# Mutations in a minibinder designed against an S26 signal peptidase

Target, an S26 family signal peptidase from Hyphomonas chukchiensis (possibly a single domain): MDGVSRGDLVVSNLPEEASKLASERHYLAPGIPVIKTVRALDGDRVCEIDGVLEINGAPTVRLLPADRLGRALPSPWKGCSQLQPGEVLLLSDRTPDSFDGRYFGAVRKSDIVGQAVWLGGAGKQPVEDGFEESGMRPEVT

Starting binder, 64 residues: RPIVIVQDFDLSPAEAEANLRRKTGAVRVEPLSSEQLSPNVRVDRYRLTFRDGSTREALVYGFR

The predicted pose of the binder on its target:
């Protein structure tokens, strides 16, 4: 819990199962961490209702039923869950095709490398995705 | 408990160190190591020393 607050932008490793899925589906290369926002901590209640993730009753993000290739996405929040000590929900709220905790569930605090701080230019903010292309729906022009 | 920084892959060492001082308030920045995680991602480690003599590590992720 120390050093992790709701609203923090963090760099995190993916849990093992999530990393395997992302690698197999080419969402994210193996071993590359993601940049996401802390949206829930232990004691928070997370529910999926009608394709919307709610945190403590507040709608937050929409779930896609499948990735761009029609492959099913995990649904860990069916039936609601209360986050346990050491669990953190990471989301990229502004990225509709983000591969994040809405699909792979909570991460452990130990998966979090640290809070991200942007240094790469005035007025620019880091993208809430991973360091490489991490979207589940690659765009084709 | 490292401070994690995200920046442009191509910042020079001098620029990265200046940014670290500005953003963290460290009075000394010492490079420790660098690792290329992928063709587009590098992580650099620094030791930061603060005015009170305390130290922390910083991990600086650069992207292109």
């Amino acid at each position: 819990m120390d050093g992790v607050s709701r609203g923090d932008l963090v760099v995190s490793n993916l849990p093992e199962e999530a990393s395997k899925l992302a690698s197999e589906r080419h969402y994210l290369a193996p071993g590359i961490p993601v940049i996401k926002t802390v949206r829930a901590l232990d004691g928070d209640r997370v529910c999926e209702i009608d394709g919307v993730l709610e945190i403590n009753g507040a709608p937050t993000v929409r779930l896609l039923p499948a990735d761009r290739l029609g492959r099913a996405l995990p649904s860990p929040w069916k039936g609601c869950s209360q986050l346990q000590p050491g669990e953190v929900l990471l989301l990229s709220d502004r990225t509709p095709d983000s591969f994040d905790g809405r699909y792979f569930g909570a991460v452990r605090k130990s998966d979090i490398v640290g809070q991200a701080v942007w240094l790469g230019g005035a007025g620019k903010q880091p993208v809430e995705d991973g360091f490489e292309e991490s979207g589940m729906r690659p765009e084709v022009t | 408990r490292p401070i994690v920084i995200v920046q442009d892959f191509d910042l020079s060492p001098a620029e990265a160190e200046a940014n670290l001082r500005r953003k963290t308030g460290a009075v000394r920045v010492e490079p420790l190591s660098s690792e290329q995680l992928s063709p587009n991602v590098r992580v650099d480690r620094y030791r930061l020393t603060f005015r009170d003599g305390s130290t922390r590590e910083a991990l600086v992720y650069g992207f292109r």

The target site combines strand residues Val11, Ile35 and Val113 to Gln115 with loop residues including Ile32, Pro33, Ala116 to Val127, Gly130 and Phe131. The binder's first strand pairs with the backbone of target Val117 and Leu119, its helix lies against the same residues, and its other strands reach target Ile32, Pro33 and Phe131. Nothing here is measured: all structures and effects on binding are computed.

Mutations always refer to the binder. Each variant is built on and compared with the running best, initially the starting design.

## Q7G+D8G+N19D+Y61L

Binder Gln7 and Asn19 rest on target Leu119, Asp8 grazes target Trp118 and Gly120, and Tyr61 lies against target Val11, Pro33 and Phe131. Predicted affinity falls. The variant cannot be placed reliably, so its contacts are unknown. Adjacent glycines may loosen the pairing strand, and leucine may cover less surface than tyrosine, but the effects cannot be separated.

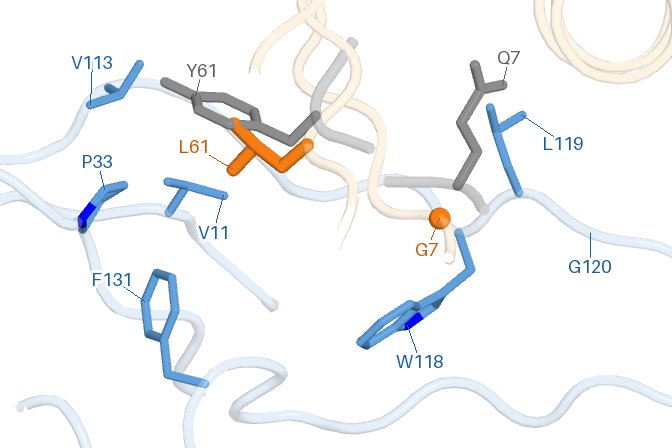
Y61L and Q7G near target Val11, Pro33, Leu119 and Phe131, with old side chains gray, new ones orange and target residues blue. The close-ups each come from a single predicted structure, whose polar contacts are dashed; the text counts only contacts that most of the models share.

## D8R

Binder Asp8, ending the first strand, only brushes target Trp118 and Gly120. Reversing its charge is predicted to be neutral, and the mutation is not kept. Arg8 settles against target Trp118 and binder Phe63 reaches target Gly130, while binder Ile5 leaves target Val117. These changes may offset one another.

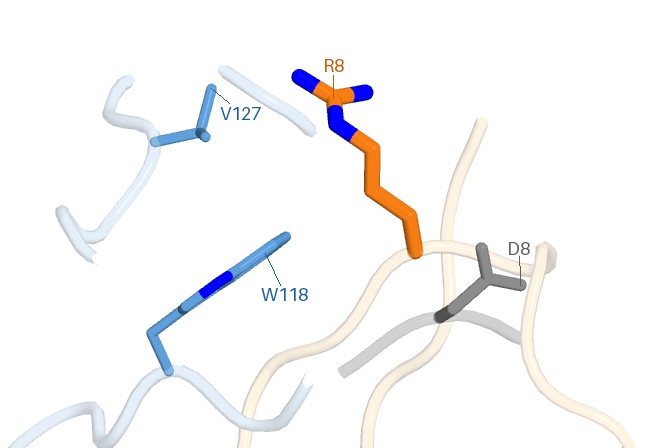
D8R with target Trp118 and Val127.

## V6E+L11I+L37F+V41F

Binder Val6 contacts target Ile35 and Trp118 while its backbone pairs with target Val117 and Leu119. Binder Leu11 skims target Leu119, Leu37 meets target Ile32, and Val41 meets target Phe131. The modelled interface deteriorates sharply, and no dependable pose emerges. Burying glutamate among nonpolar side chains is a plausible cause, although the added phenylalanines could also crowd the site.

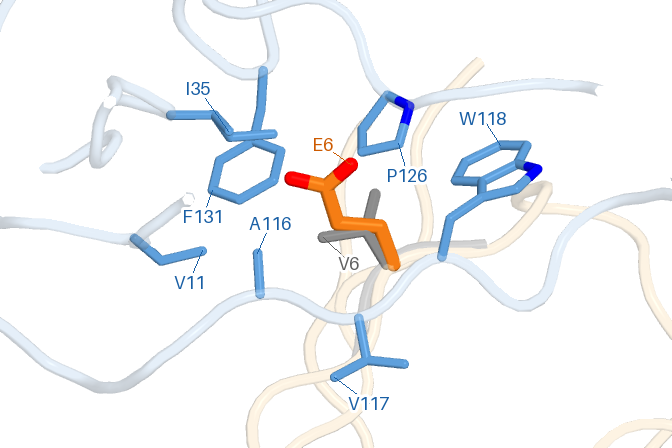
V6E, laid onto the earlier design's pose, with target Ile35, Val117 and Trp118.

## I5K+K23R+L37F+L59F

Binder Ile5 and the helix residue Lys23 share target Val117 and Leu119. Binder Leu37 touches target Ile32, and Leu59 is marginally within reach of target Val113. This variant is a poorer predicted binder, and its placement is uncertain. Lysine brings charge to a hydrophobic contact and the other replacements add bulk, so any of them could contribute.

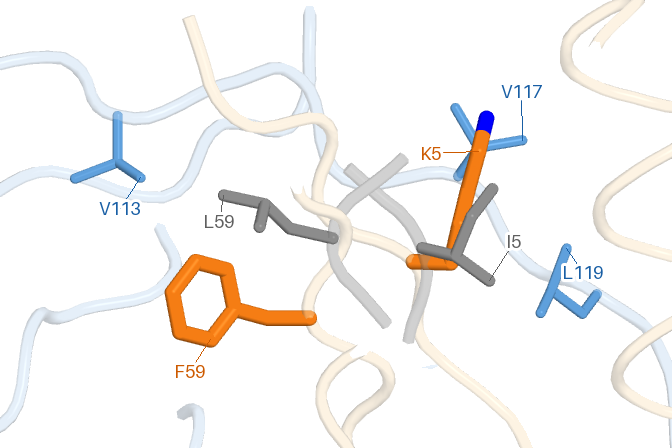
I5K and L59F with target Val113, Val117 and Leu119.

## P2W

Binder Pro2, in the N-terminal loop, makes glancing contact with target Val113. With tryptophan there, predicted affinity is essentially unchanged, and proline stays. Trp2 engages the valine no better, and binder Val6 loses target Trp118. The large ring apparently finds little to bury itself against.

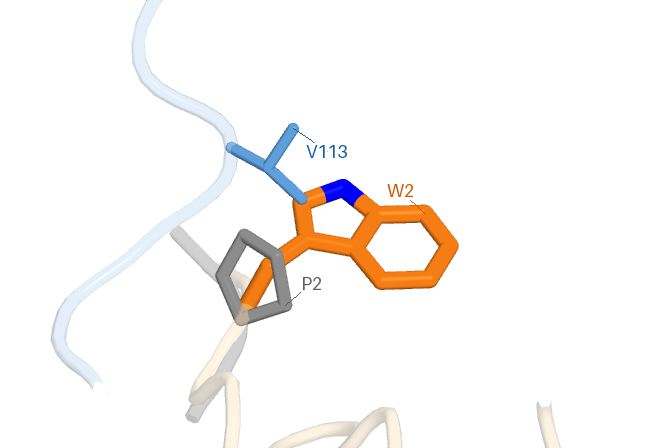
P2W beside target Val113.

## I5A

Binder Ile5 sits in the pairing strand against target Val117 and Leu119. Shortening it to alanine is predicted to be strongly beneficial, and this variant becomes the running best. Ala5 still touches the same residues, binder Phe63 gains target Gly130, and binder Gln7 slips off target Leu119. A methyl group evidently suffices here, and removing the branched side chain may let the backbones fit together with less crowding.

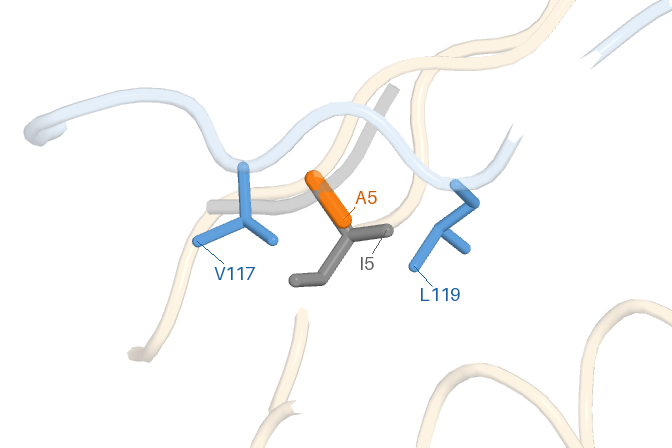
I5A with target Val117 and Leu119.

## D10A

Binder Asp10 lies in the loop after the first strand, without persistent target contact. The modelled interface is about as good with alanine, which is not adopted. Ala10 also stays clear of the target, although binder Gln7 returns to target Leu119. The carboxylate seems to contribute little in this background.

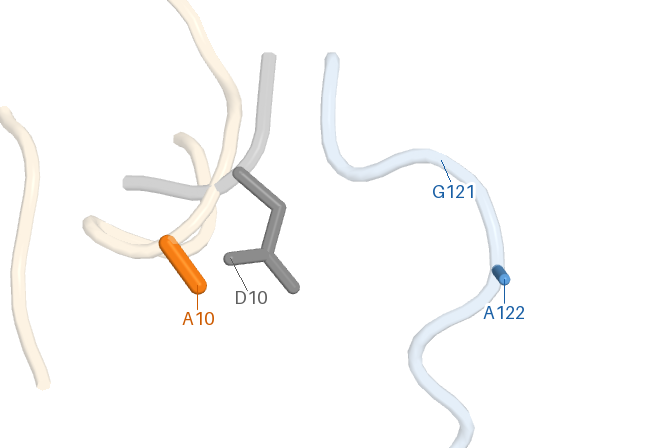
D10A near target Gly121 and Ala122.

## L20R

From the helix, binder Leu20 leans on target Leu119. Arginine is predicted to be deleterious. Arg20 only grazes that leucine, and binder Asn19 loses it too, although binder Leu11 gains target Gly121 and binder Tyr61 gains target Val113. A flexible, charged side chain is probably a poor substitute in this leucine-to-leucine contact.

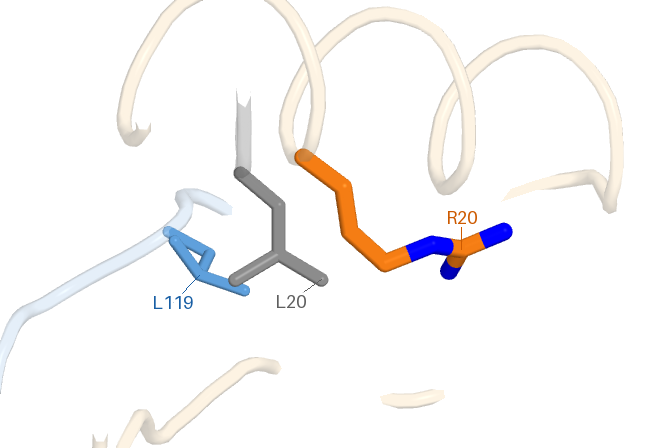
L20R beside target Leu119.

## V4T+A5V+V6T+L37F

Binder Val4 covers target Val11, Val113 and Gly114, Ala5 faces target Val117 and Leu119, Val6 meets target Ile35, and Leu37 meets target Ile32. Predicted affinity falls steeply, with no trustworthy pose. Threonine resembles valine in shape but puts a hydroxyl into nonpolar surroundings, while Val5 restores branching. Either could disturb strand pairing, and L37F may contribute as well.

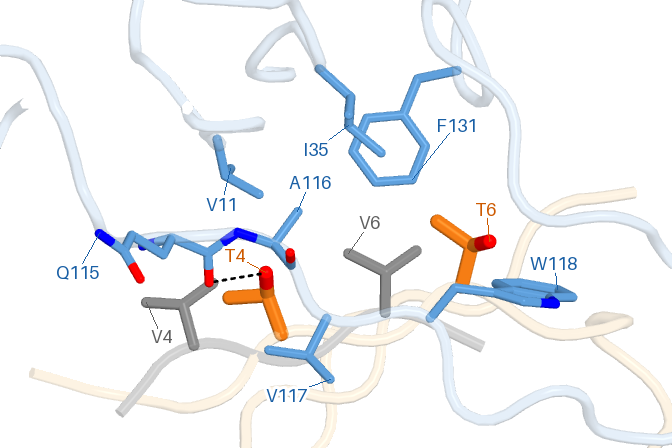
V4T and V6T with target Val11, Ile35, Val117 and Trp118.

## F63L

Binder Phe63, on the last strand, rests against target Val127, Gly130 and Phe131. The leucine variant is a poorer predicted binder. Leu63 keeps target Gly130 and Phe131 but no longer reaches Val127, and binder Ala5 loses target Val117. Hydrophobicity alone seems insufficient, perhaps because spanning this patch takes a broad ring.

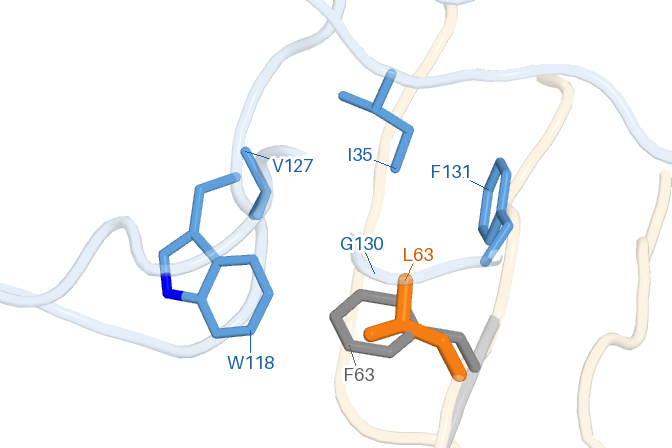
F63L with target Val127, Gly130 and Phe131.

## V6M

Binder Val6 touches target Ile35 and forms backbone hydrogen bonds with target Val117 and Leu119. With methionine, the modelled interface deteriorates. Yet Met6 preserves the pairing and adds target Ala116, Trp118 and Pro126. Elsewhere, binder Leu11 gains target Gly121 and Ala5 loses target Val117. The contacts do not readily explain the result, though valine's rigidity and preference for strands may matter more than reach.

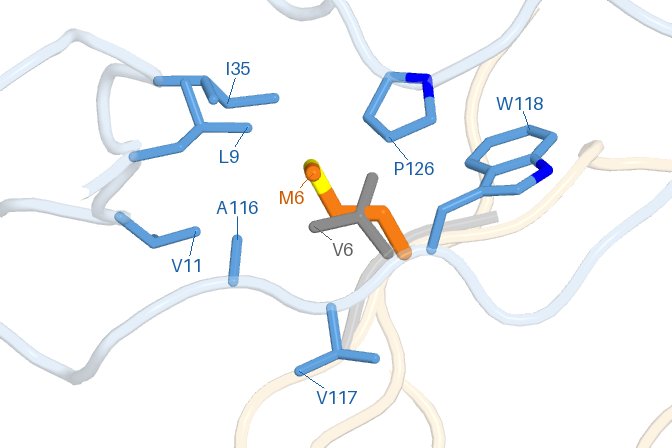
V6M with target Ile35, Ala116, Trp118 and Pro126.

## D8R+E15A+K23H+D44S

In the running best, binder Asp8 hydrogen-bonds to the backbone of target Gly120 and Ala122, and Lys23 lies on target Val117 and Leu119. Binder Glu15 and Asp44 have no lasting target contact. Predicted affinity rises, and all four mutations are carried forward.

Arg8 retains the hydrogen bonds and extends over target Trp118, Gly121 and Gly123. His23 keeps target Val117 and exchanges the Leu119 contact for a hydrogen bond to the Trp118 backbone. Binder Asp10 now engages target Gly121 and the Ala122 backbone, while Ala15 and Ser44 remain uninvolved. A firmer hold on this glycine-rich loop, whose backbone is accessible, could explain the gain. No single mutation can be credited, and D8R alone is predicted to be neutral in the starting design.

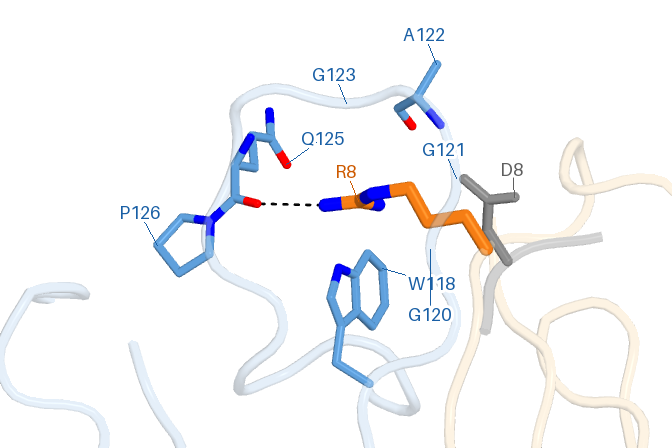
D8R with target Trp118 and the loop from Gly120 to Gly123.

## G62A

Binder Gly62 sits between Tyr61 and Phe63 on the last strand and has no stable contact with the target. The alanine variant is a better predicted binder and becomes the running best. Ala62 does not engage the target either, so contacts offer no explanation. Alanine restricts the backbone more than glycine does and may steady the neighbouring aromatic residues.

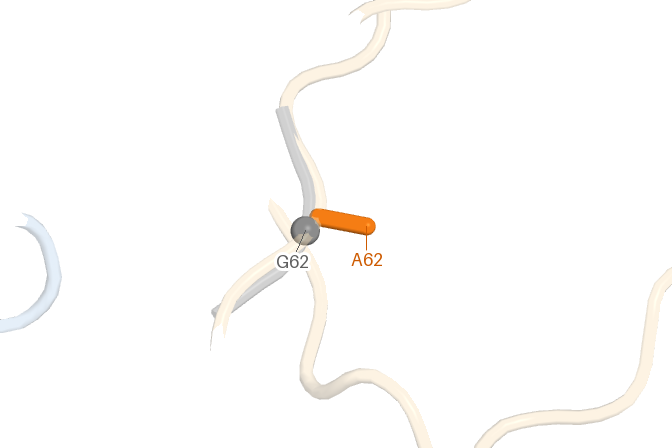
G62A, with no target residue close enough to be drawn.

## Q7S+R8T+L59V+F63S

Binder Gln7 skirts target Trp118 to Gly120, and Leu59 skirts target Val113. Binder Arg8 now spans target Trp118 and Gly121 to Gly123 and hydrogen-bonds to the Gly120 and Gln125 backbones. Binder Phe63 contacts target Ile35, Trp118, Val127, Gly130 and Phe131. The combination is predicted to be deleterious.

Ser63 retains only target Phe131. Thr8 still holds the loop, touching target Trp118 and Lys124, but loses the Gln125 bond. Ser7 remains peripheral and Val59 falls out of reach. Loss of the aromatic ring is a likely contributor, though it is not isolated here.

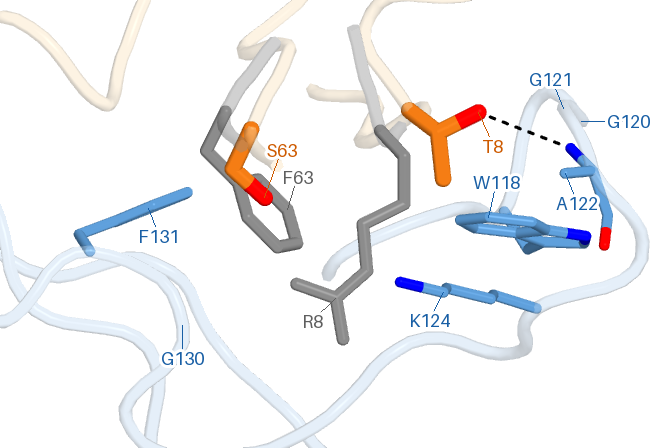
R8T and F63S with target Trp118, Lys124 and Phe131.

## Q7V+R8D+L11D+Q36R

Binder Arg8 holds the target's glycine-rich loop, Gln7 lightly touches its start, and Leu11 lies on target Leu119 and Gly120. Binder Gln36 makes no regular contact. This variant is a much poorer predicted binder.

Asp8 forms a salt bridge with target Lys124, and Val7 meets target Leu119 and Gly120, but the backbone bonds at position 8 disappear. Asp11 only brushes the loop, Arg36 stays unengaged, and binder Ala5, Val6 and Asp10 each lose contact area. The salt bridge probably cannot repay the lost pairing and hydrophobic cover.

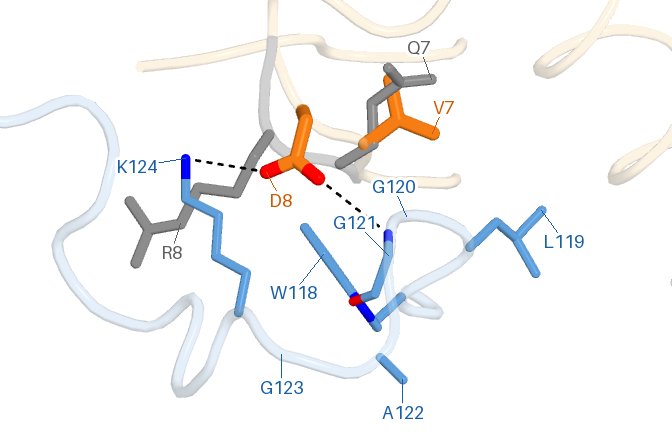
R8D and Q7V with target Trp118, Leu119, Gly120 and Lys124.

## Q36P

Binder Gln36, on the second strand, does not consistently touch the target. Proline is predicted to be neutral and is not retained. Pro36 is likewise out of contact, although binder Arg8 loses target Gly123 and its bond to Gln125. Those outermost arginine contacts may therefore be dispensable.

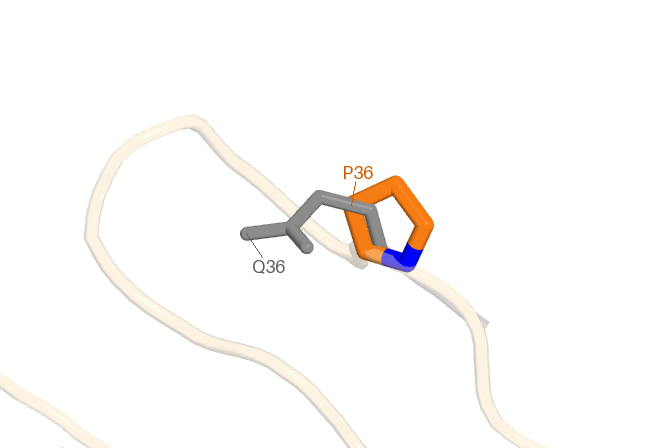
Q36P, with no target residue near enough to be shown.

## Q7A+R8D+N19R+V27E

Binder Gln7 borders target Trp118 to Gly120, and Arg8 lies along the target loop. Binder Asn19 touches target Leu119 and hydrogen-bonds to its backbone, while Val27 makes no sustained contact. Predicted affinity falls.

Ala7, Arg19 and Glu27 behave much like the residues they replace. Asp8 keeps target Gly120 and Gly121 but gives up the rest, binder Asp10 loses target Gly121 and its Ala122 bond, and binder Val6 loses target Ala116. Repulsion between binder Asp8 and Asp10 may loosen the hold on the loop, although the other mutations cannot be excluded.

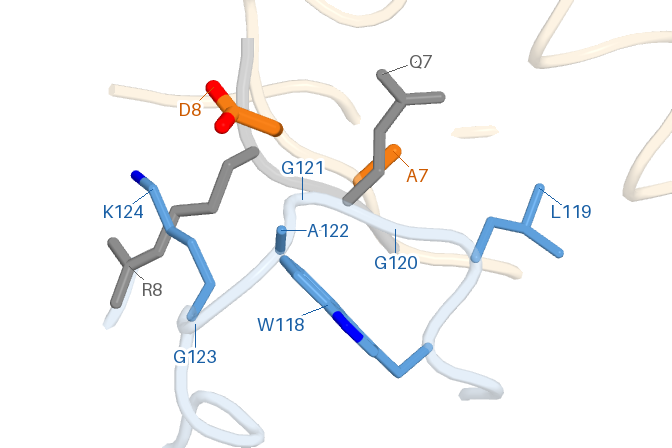
R8D and Q7A with target Trp118, Gly120, Gly121 and Ala122.

## F63Q

Binder Phe63 fills the patch formed by target Ile35, Trp118, Val127, Gly130 and Phe131. The modelled interface deteriorates with glutamine. Gln63 hydrogen-bonds to the target Val127 backbone but otherwise keeps only Phe131, and binder Val6 and Arg8 also shed contacts. As with leucine and serine, reduced coverage of a nonpolar surface is the likely cost.

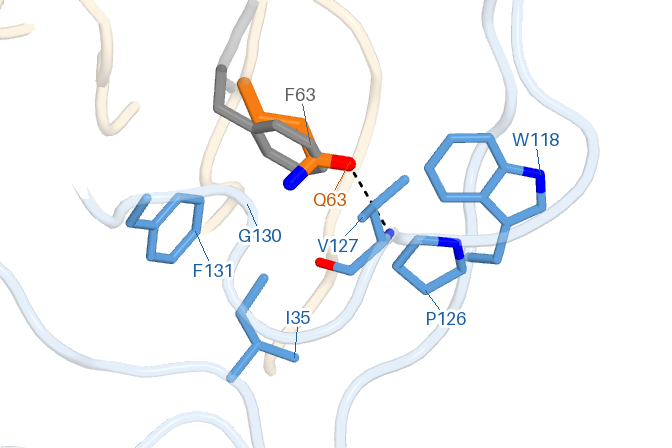
F63Q with target Ile35, Trp118, Val127 and Phe131.

## L20R

Binder Leu20 still rests on target Leu119, now in a background containing Arg8, His23 and Ala62. Here predicted affinity falls markedly. Arg20 again makes only slight contact. Binder Gln7 and His23 gain target Leu119, but binder Leu11 loses it, and the hydrogen bonds from His23 to target Trp118 and from Arg8 to target Gln125 disappear. Leu20 probably helps position its neighbours around the target leucine.

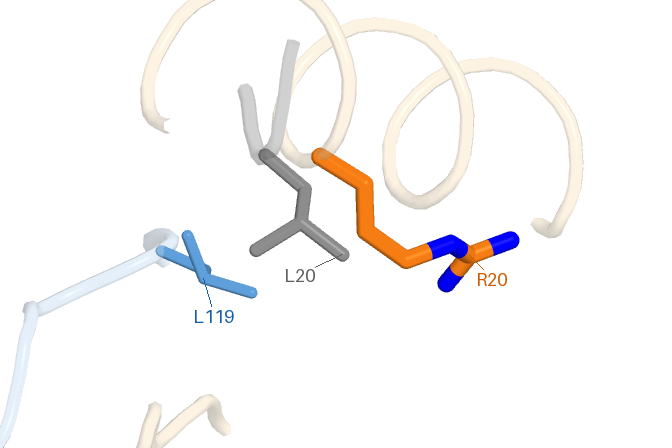
L20R with target Leu119.

## Final design

The best design overall carries I5A+D8R+E15A+K23H+D44S+G62A. It is a much better predicted binder than the starting design, and its interface is modelled with confidence.

Final binder: RPIVAVQRFDLSPAAAEANLRRHTGAVRVEPLSSEQLSPNVRVSRYRLTFRDGSTREALVYAFR

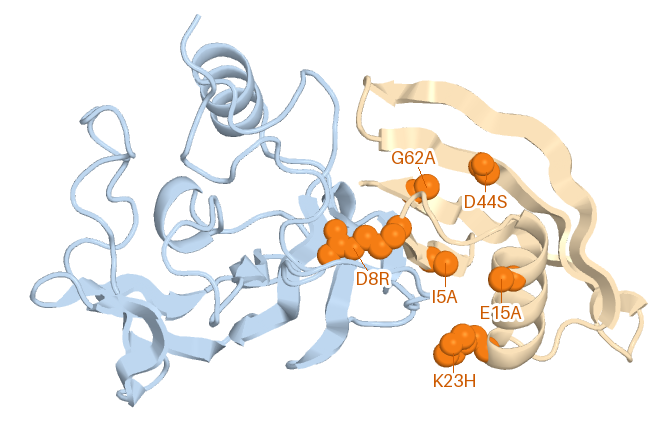
The whole final complex, with the target pale blue, the binder pale orange and side chains that differ from the start as orange spheres.

## What the predictions favor

The modelled interface centres on backbone pairing between binder Val4, Val6 and Arg8 and target Val117, Leu119 and Gly120. The predictions favor a small side chain at binder position 5 and a compact, branched hydrophobe at position 6. Val4 also sits in nonpolar surroundings, though it is never varied alone.

Two hydrophobic patches flank this strand. Target Leu119 is enclosed by binder Ala5, Leu11, Asn19, Leu20 and Val60, with leucine favored over arginine at position 20. The patch around target Val127 and Phe131 favors an aromatic ring at binder position 63, with Tyr61, Val41 and Leu37 extending the cover toward target Pro33 and Ile32. Alanine is favored over glycine at binder position 62, possibly for rigidity.

Along the target's Trp118 to Gln125 loop, the favored arrangement has binder Arg8, Asp10, Asn19 and His23 hydrogen-bonding to the backbone, although their individual contributions are unresolved.

The predictions argue against bulk at binder position 5, methionine at 6, positive charge at 20 and smaller side chains at 63. Polar residues at 4 or 6, aspartate at 11 and a return to aspartate at 8 are also suspect, but only from combined mutations. Extra contacts, even a new salt bridge or hydrogen bond, do not by themselves ensure higher predicted affinity.